Our starting design is a 63-residue minibinder set against a NadR/Ttd14 AAA domain-containing protein from Alphaproteobacteria.

Target: MTCNTPLRVVLIGAESTGKTTLCIELARHYKTIWVAEYGRELWEEKLAAQSLKGGDIPEWTDEDFIHIAKEQQRRENEAAGRANAVLFADTNAFATATWYERYAGKRHPEVDAIGNADKVDLYLIPTPEVPFVQDGVRDGEKIRGWMHDRFVELIEHAGVPYTLITGPWEGRVEQAVAAIDALLARCESAPTA

Starting binder: RKMKKAEIVFEKDEDGHYMVKSVKKEDYPDQEEDVDDFEGIMAVIFELQDDGYDVKLEYLEDN

Folding the sequences together gives this model.
């Protein structure tokens, strides 16, 4: 059994599930670094650009998604040389491919190919805290449910280990630490290169 | 035919999380949305567009 060096732990999940906060706390706990979501940086550039005059919504192109996937992966690979035993990433190119699907209604072959080349030892998936509701009015909670289920489906199909992180915040870090400690223990018993 | 109007007013909080302060929809009272990232804002946009709204953004950046 072989593991990446450093181990690659990726937080992946629906919007507004606390991925970034969890990522920061885990990096602190393991005294290592984390890679921020590049898509946020691009979003902020688009907000600042003069093309947003009049309050128009930023336009996301296929080229933007390809760039996000490539840049996210490049930053993860570059950061790996500086990490202490484990590298945390707030999303990855694999996740970007599913965000493209959310916005475009279809998969993008080039974004998929980039994401399929990601190095990942463990996904941590914070769950949305969504009550079951059927009211005939569309809201963001149904969309988060779809994103969550889609990520789980695709990760299972890819055969990458994952852990669901559930419940209130106070228990989430503890759940994640338990999963990462188990991963570290498993990988310490593996042959080195 | 005329599209319904909507506006999302948002800001960053003290910790750098995005917050929706107001969603202004034609025919509805203003409301807040519980989001903490840009994907959450994009999800609100997508939902409004799917419901037939022409959506505008207002970023309150000097808070």
């Amino acid at each position: 059994m072989t593991c990446n060096t450093p181990l690659r732990v990726v937080l992946i999940g629906a919007e507004s599930t606390g991925k970034t906060t969890l990522c920061i706390e885990l990096a602190r706990h393991y005294k290592t670094i984390w890679v921020a979501e590049y898509g946020r940086e691009l979003w902020e550039e688009k907000l600042a650009a003069q093309s947003l005059k009049g309050g128009d919504i930023p336009e996301w192109t296929d080229e933007d998604f390809i760039h996000i996937a490539k840049e996210q992966q490049r930053r993860e690979n570059e950061a790996a040389g500086r990490a202490n035993a484990v590298l945390f990433a707030d999303t990855n190119a694999f996740a970007t491919a599913t965000w493209y699907e959310r916005y475009a209604g279809k998969r993008h072959p080039e974004v998929d190919a980039i994401g399929n080349a990601d190095k990942v030892d463990l996904y941590l998936i914070p769950t949305p805290e969504v009550p079951f509701v059927q009211d005939g009015v569309r809201d963001g909670e149904k969309i988060r449910g779809w994103m969550h289920d889609r990520f789980v489906e695709l990760i299972e199909h890819a055969g990458v280990p994952y852990t669901l992180i559930t419940g209130p915040w106070e228990g989430r870090v503890e759940q994640a630490v338990a999963a990462i400690d188990a991963l570290l223990a498993r990988c310490e018993s593996a042959p080195t290169a | 035919r005329k599209m319904k109007k909507a506006e999302i007013v948002f800001e960053k909080d003290e910790d750098g999380h995005y917050m929706v302060k107001s969603v202004k929809k034609e025919d509805y009272p203003d409301q807040e949305e519980d989001v903490d990232d840009f994907e959450g804002i994009m999800a609100v946009i997508f939902e409004l567009q799917d419901d037939g709204y022409d959506v505008k953004l207002e970023y309150l950046e000097d808070n």

The binder's helix lays Phe38, Ile41 and Met42 against the target's Trp43. Its third strand follows a target loop, with a backbone hydrogen bond from binder Leu57 to target Gly55. Every structure and binding effect here is computed, not measured. Each trial makes its swaps in the current lead, the best binder so far.

## Trial 1: E47R and D50Q

E47R with D50Q is a poorer predicted binder. Arg47 gives up glutamate's contact with target Asp139 and its hydrogen bond to the target's Gly140 backbone, while the binder's new Gln50 only grazes target Tyr103 and Ala104. The pose also shifts, obscuring the cause.

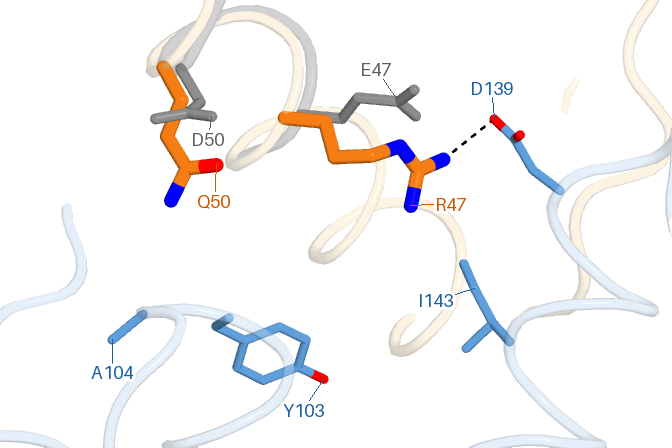
E47R and D50Q near target Tyr103 and Asp139, with the old binder overlaid on the new pose, old side chains gray, new ones orange and target residues blue. The close-ups each come from a single predicted structure, whose polar contacts are dashed; the discussion ignores those that don't recur across predictions.

## Trial 2: I41Q and F46L

Together, I41Q and F46L give a far better predicted binder, which becomes the current lead. Binder Gln41 hydrogen-bonds to target Trp43, where isoleucine only packed. Binder Leu46 settles against target Arg102 and Tyr103, whereas phenylalanine scarcely reached the arginine.

Tryptophan offers a polar ring NH as well as a greasy face, which may explain why an amide suits it. But the pose moves too, bringing binder His17 onto target Arg40 and Glu44, and neither swap can take sole credit.

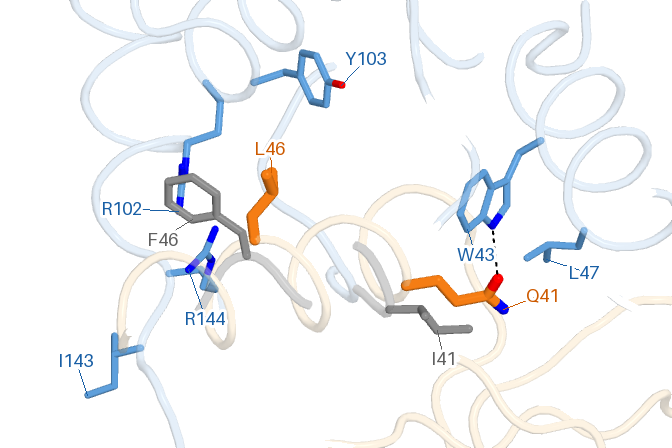
I41Q and F46L with target Trp43, Arg102 and Tyr103.

## Trial 3: E47R and L57F

Pairing E47R with L57F leaves predicted binding about the same, so the lead stands. Binder Phe57 spreads across the target loop and reaches target Leu47 and Gln50, while the arginine removes a like-charge pairing with target Glu15. These apparent gains bring no net benefit.

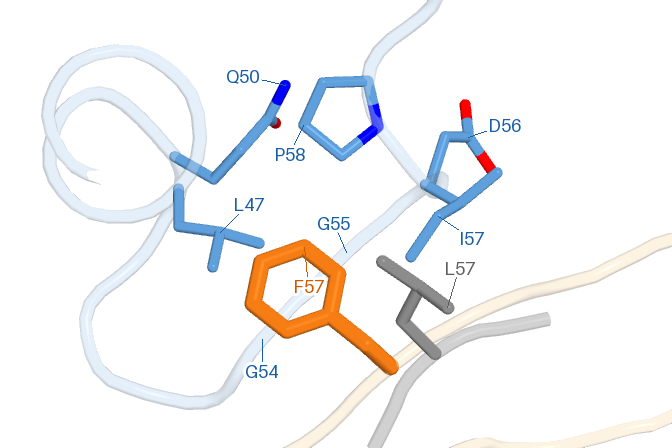
L57F beside target Leu47, Gln50 and Gly54 through Pro58.

## Trial 4: Q41M and I45V

With Q41M and I45V, the design is a far poorer predicted binder. Methionine loses the hydrogen bond to target Trp43, and the shorter valine keeps target Ile57 but no longer reaches Trp43. Binder Met42 leaves that ring too, suggesting that the tryptophan is an anchor.

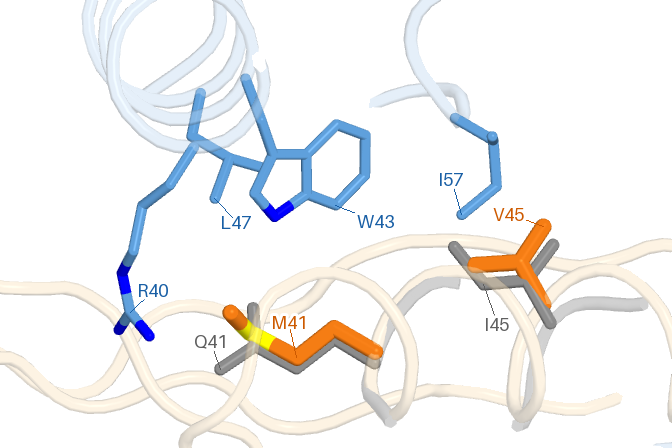
Q41M and I45V around target Arg40, Trp43 and Ile57.

## Trial 5: E39P and K56L

E39P plus K56L is a far poorer predicted binder, and it cannot be placed reliably on the target. In the lead, Glu39 rests on target Glu15 and Trp99 and pairs with target Lys19, while binder Lys56 pairs with target Asp56. Both charges go, and proline may also disturb the helix.

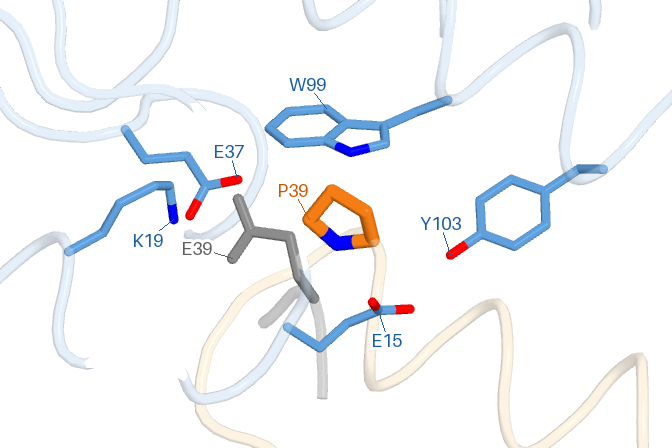
E39P with target Glu15, Lys19 and Trp99.

## Trial 6: F38L and Y59F

F38L and Y59F yield a better predicted binder, and both carry forward. Binder Leu38 covers less than phenylalanine did but holds target Gly39 and Trp43. Binder Phe59 sheds tyrosine's hydrogen bonds and lies against target Leu47, Gln50 and Ser51. Binder Met42 also gains target Tyr103. Nonpolar fit may matter more here than bulk or a hydroxyl.

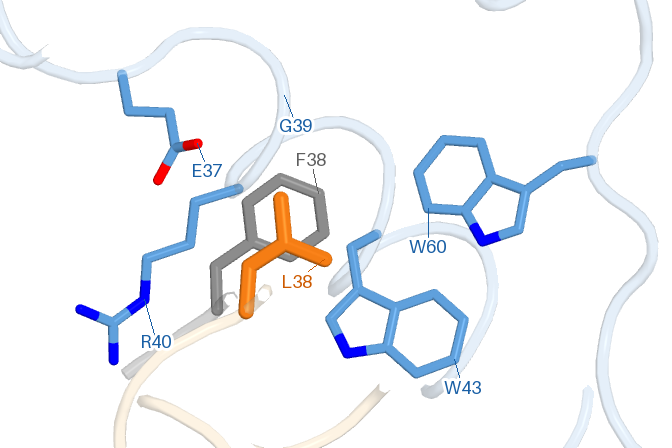
F38L beside target Gly39, Trp43 and Trp60.

## Trial 7: Y18W and E39G

Combining Y18W and E39G makes a poorer predicted binder. The new tryptophan keeps target Leu47 but loses tyrosine's packing against target Glu44 and Ala48. Glycine nearly vacates the target's Glu15 and Trp99, and its flexibility could weaken the helix.

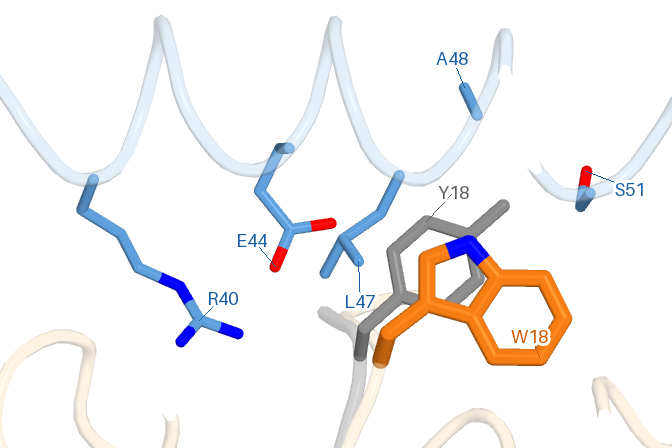
Y18W along target Arg40, Glu44, Leu47 and Ala48.

## Trial 8: K56N and L57N

The design carrying K56N and L57N is a poorer predicted binder. The backbone bond to target Gly55 survives, but lysine's salt bridge and leucine's packing, both with target Asp56, disappear. Side chains seem to matter along this strand, beyond the backbone pairing.

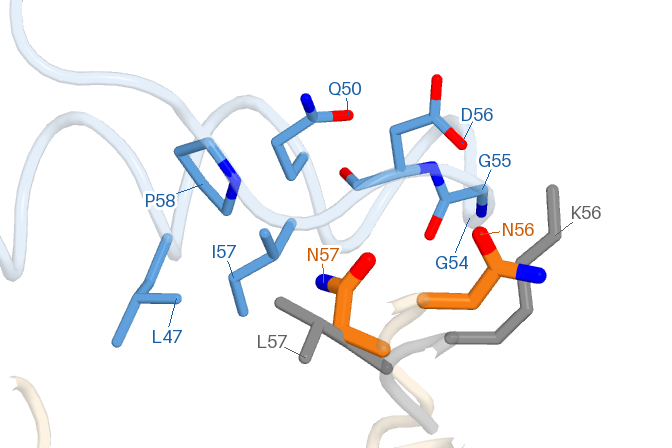
K56N and L57N against target Gly55, Asp56 and Ile57.

## Trial 9: F10Q and E39Q

F10Q with E39Q gives a poorer predicted binder. Binder Gln39 keeps its packing and trades a like-charge approach to target Glu37 for hydrogen bonds to that residue and target Tyr103. Binder Gln10, however, hardly reaches target Leu47, where phenylalanine packed. That hydrophobic loss may outweigh the new bonds.

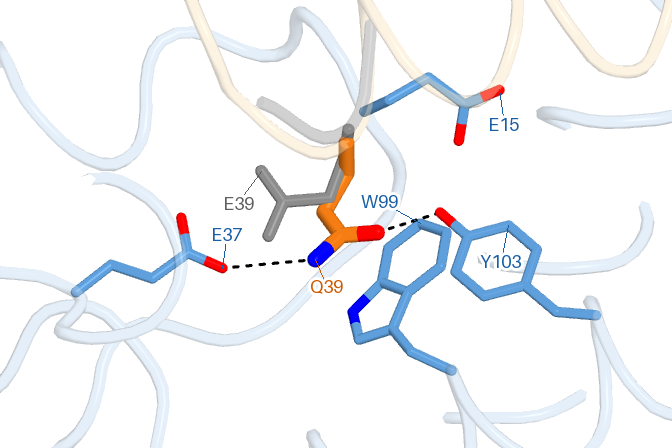
E39Q among target Glu15, Glu37, Trp99 and Tyr103.

## Trial 10: L38Y and M42F

Introducing L38Y and M42F produces a poorer predicted binder. The tyrosine adds contact with target Glu37 and Arg40. The phenylalanine picks up target Phe65 and Trp99 but loses methionine's hold on target Trp43. The rings touch more, yet perhaps fit less comfortably than aliphatic chains.

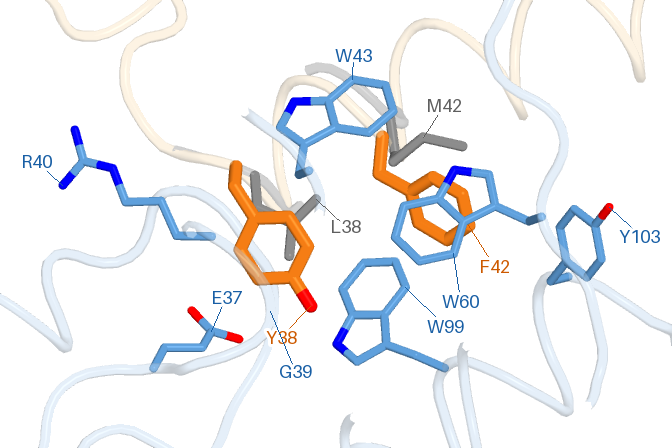
L38Y and M42F near target Trp43, Trp60, Trp99 and Tyr103.

## Trial 11: L57E and F59Y

L57E and F59Y make a far poorer predicted binder. Binder Glu57 retains the backbone bond but stops packing against target Asp56 and Ile57. Binder Tyr59 hydrogen-bonds to the target's Leu47 backbone and leaves target Gln50 and Ser51. Replacing leucine with an acid beside an aspartate is plausibly costly, though the tyrosine may contribute.

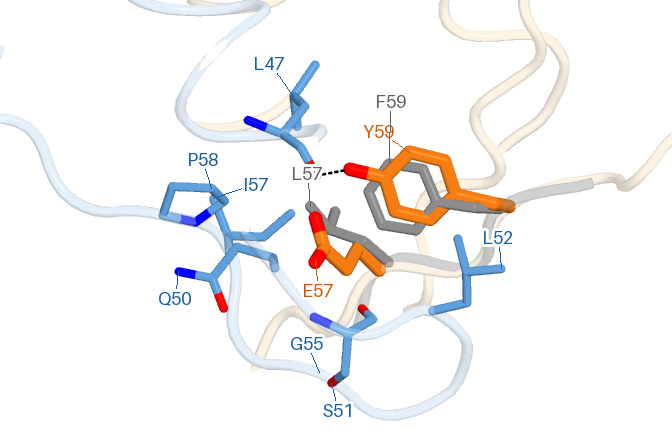
L57E and F59Y with target Leu47, Gln50, Gly55 and Ile57.

## Trial 12: D34N and V55P

After D34N and V55P, predicted binding is essentially unchanged, and neither swap is kept. Binder position 34 has no lasting target contact either way. Proline loosens valine's contact with target Ile57 while binder Leu57 gains target Pro58, possibly in compensation.

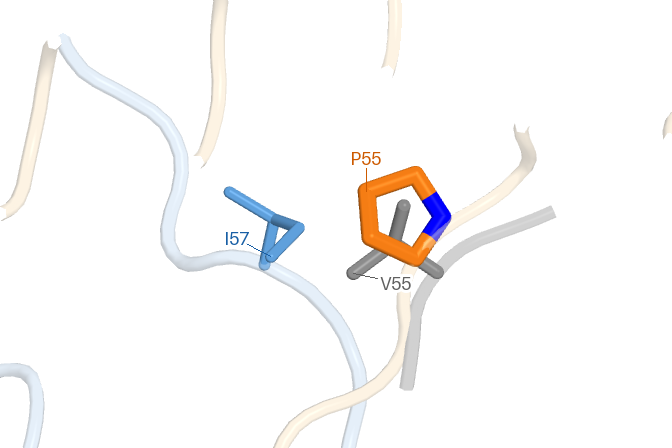
V55P next to target Ile57.

## Trial 13: Y18K and L46M

Y18K with L46M is a comparable predicted binder, leaving the lead in place. Lysine replaces tyrosine's packing against target Glu44 with a salt bridge and still touches target Leu47. Methionine meets target Tyr103 as leucine did. Each seems a workable substitute.

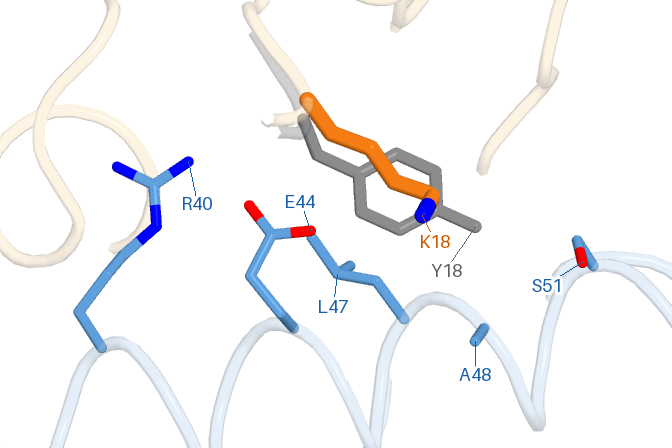
Y18K near target Arg40, Glu44 and Leu47.

## Trial 14: I45F and K56Q

From I45F and K56Q we get a poorer predicted binder. Phenylalanine, like valine earlier, keeps target Ile57 but loses target Trp43. Glutamine turns the salt bridge with target Asp56 into a hydrogen bond. Either change could be responsible.

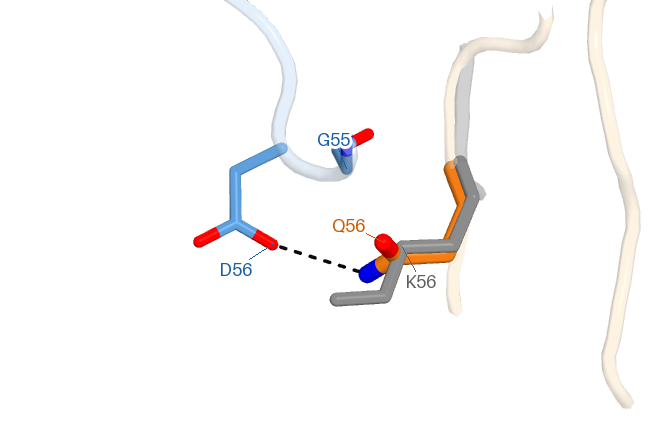
K56Q beside target Gly55 and Asp56.

## Trial 15: E39L and D50H

E39L plus D50H is a poorer predicted binder. Leucine preserves the packing against target Glu15 and Trp99 and removes a like charge near target Glu37, while binder position 50 stays unengaged. Binder His17 does lose target Arg40, but the contacts offer no clear explanation.

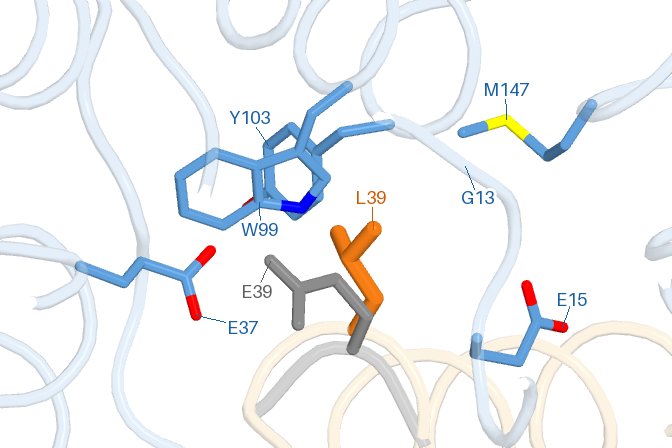
E39L among target Glu15, Glu37 and Trp99.

## Trial 16: D37Y and F59N

With D37Y and F59N, we have a far poorer predicted binder. The tyrosine still touches target Ser16 but lacks aspartate's hydrogen bonds to its side chain and backbone. The asparagine lets go of target Leu47, Gln50 and Ser51. The pose shifts, perhaps because separate footholds weaken together.

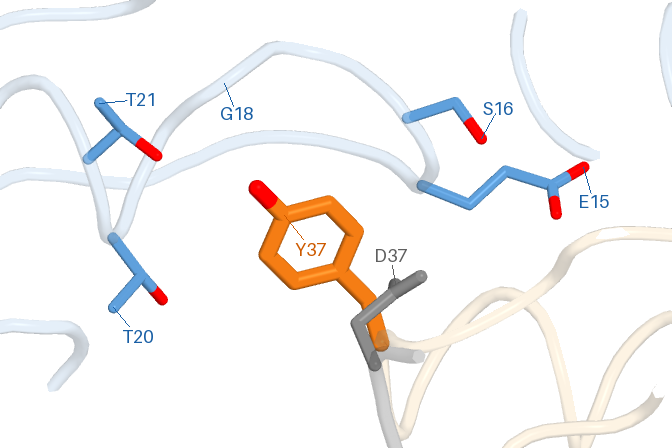
D37Y near target Glu15, Ser16 and Thr21.

## Trial 17: G40V and E47N

G40V and E47N result in a poorer predicted binder. Valine rests on target Ser16, which glycine only brushed. Asparagine removes the like charge near target Glu15 but loses contact with target Ile143. That loss, or valine's modest helix propensity, could account for the decline.

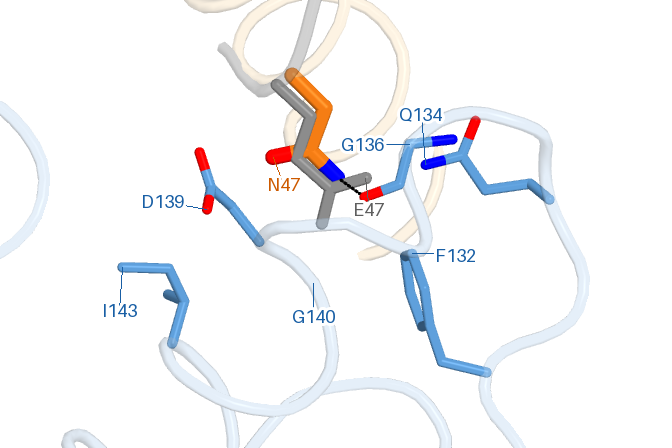
E47N with target Asp139, Gly140 and Ile143.

## The overall best design

The design from trial 6, carrying F38L, I41Q, F46L and Y59F, is the best overall. It is a far better predicted binder than the start, with a confidently modelled interface.

Final binder: RKMKKAEIVFEKDEDGHYMVKSVKKEDYPDQEEDVDDLEGQMAVILELQDDGYDVKLEFLEDN

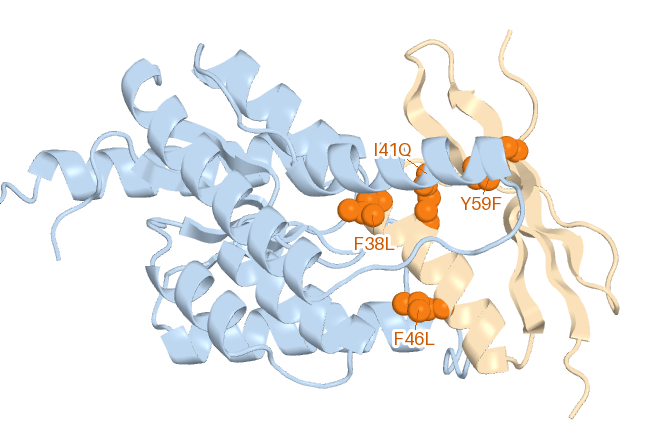
The final complex, with the target pale blue, the binder pale orange and the side chains changed by F38L, I41Q, F46L and Y59F as orange spheres.

So what does this target want? The swaps came in pairs, so preferences at single positions are inferences. Around target Trp43, the predictions favor a binder helix offering a hydrogen bond from Gln41 amid aliphatic Leu38, Met42 and Ile45, with leucine or methionine at binder position 46 against target Tyr103.

Along the target loop, they favor binder Lys56 opposite target Asp56 and a hydrophobic residue at binder position 57, whose backbone bonds to target Gly55. Binder Phe10 and Phe59 cover target Leu47, and binder Asp37 hydrogen-bonds to target Ser16. Binder Glu39 is worth keeping despite its acidic neighbor, since every pair that replaced it fared worse.

The predictions argue against extra aromatic bulk around target Trp43, proline or glycine at binder position 39, and polar replacements at binder positions 10, 57 and 59. Simply touching more of the target, or removing a like charge, is not enough to improve predicted binding.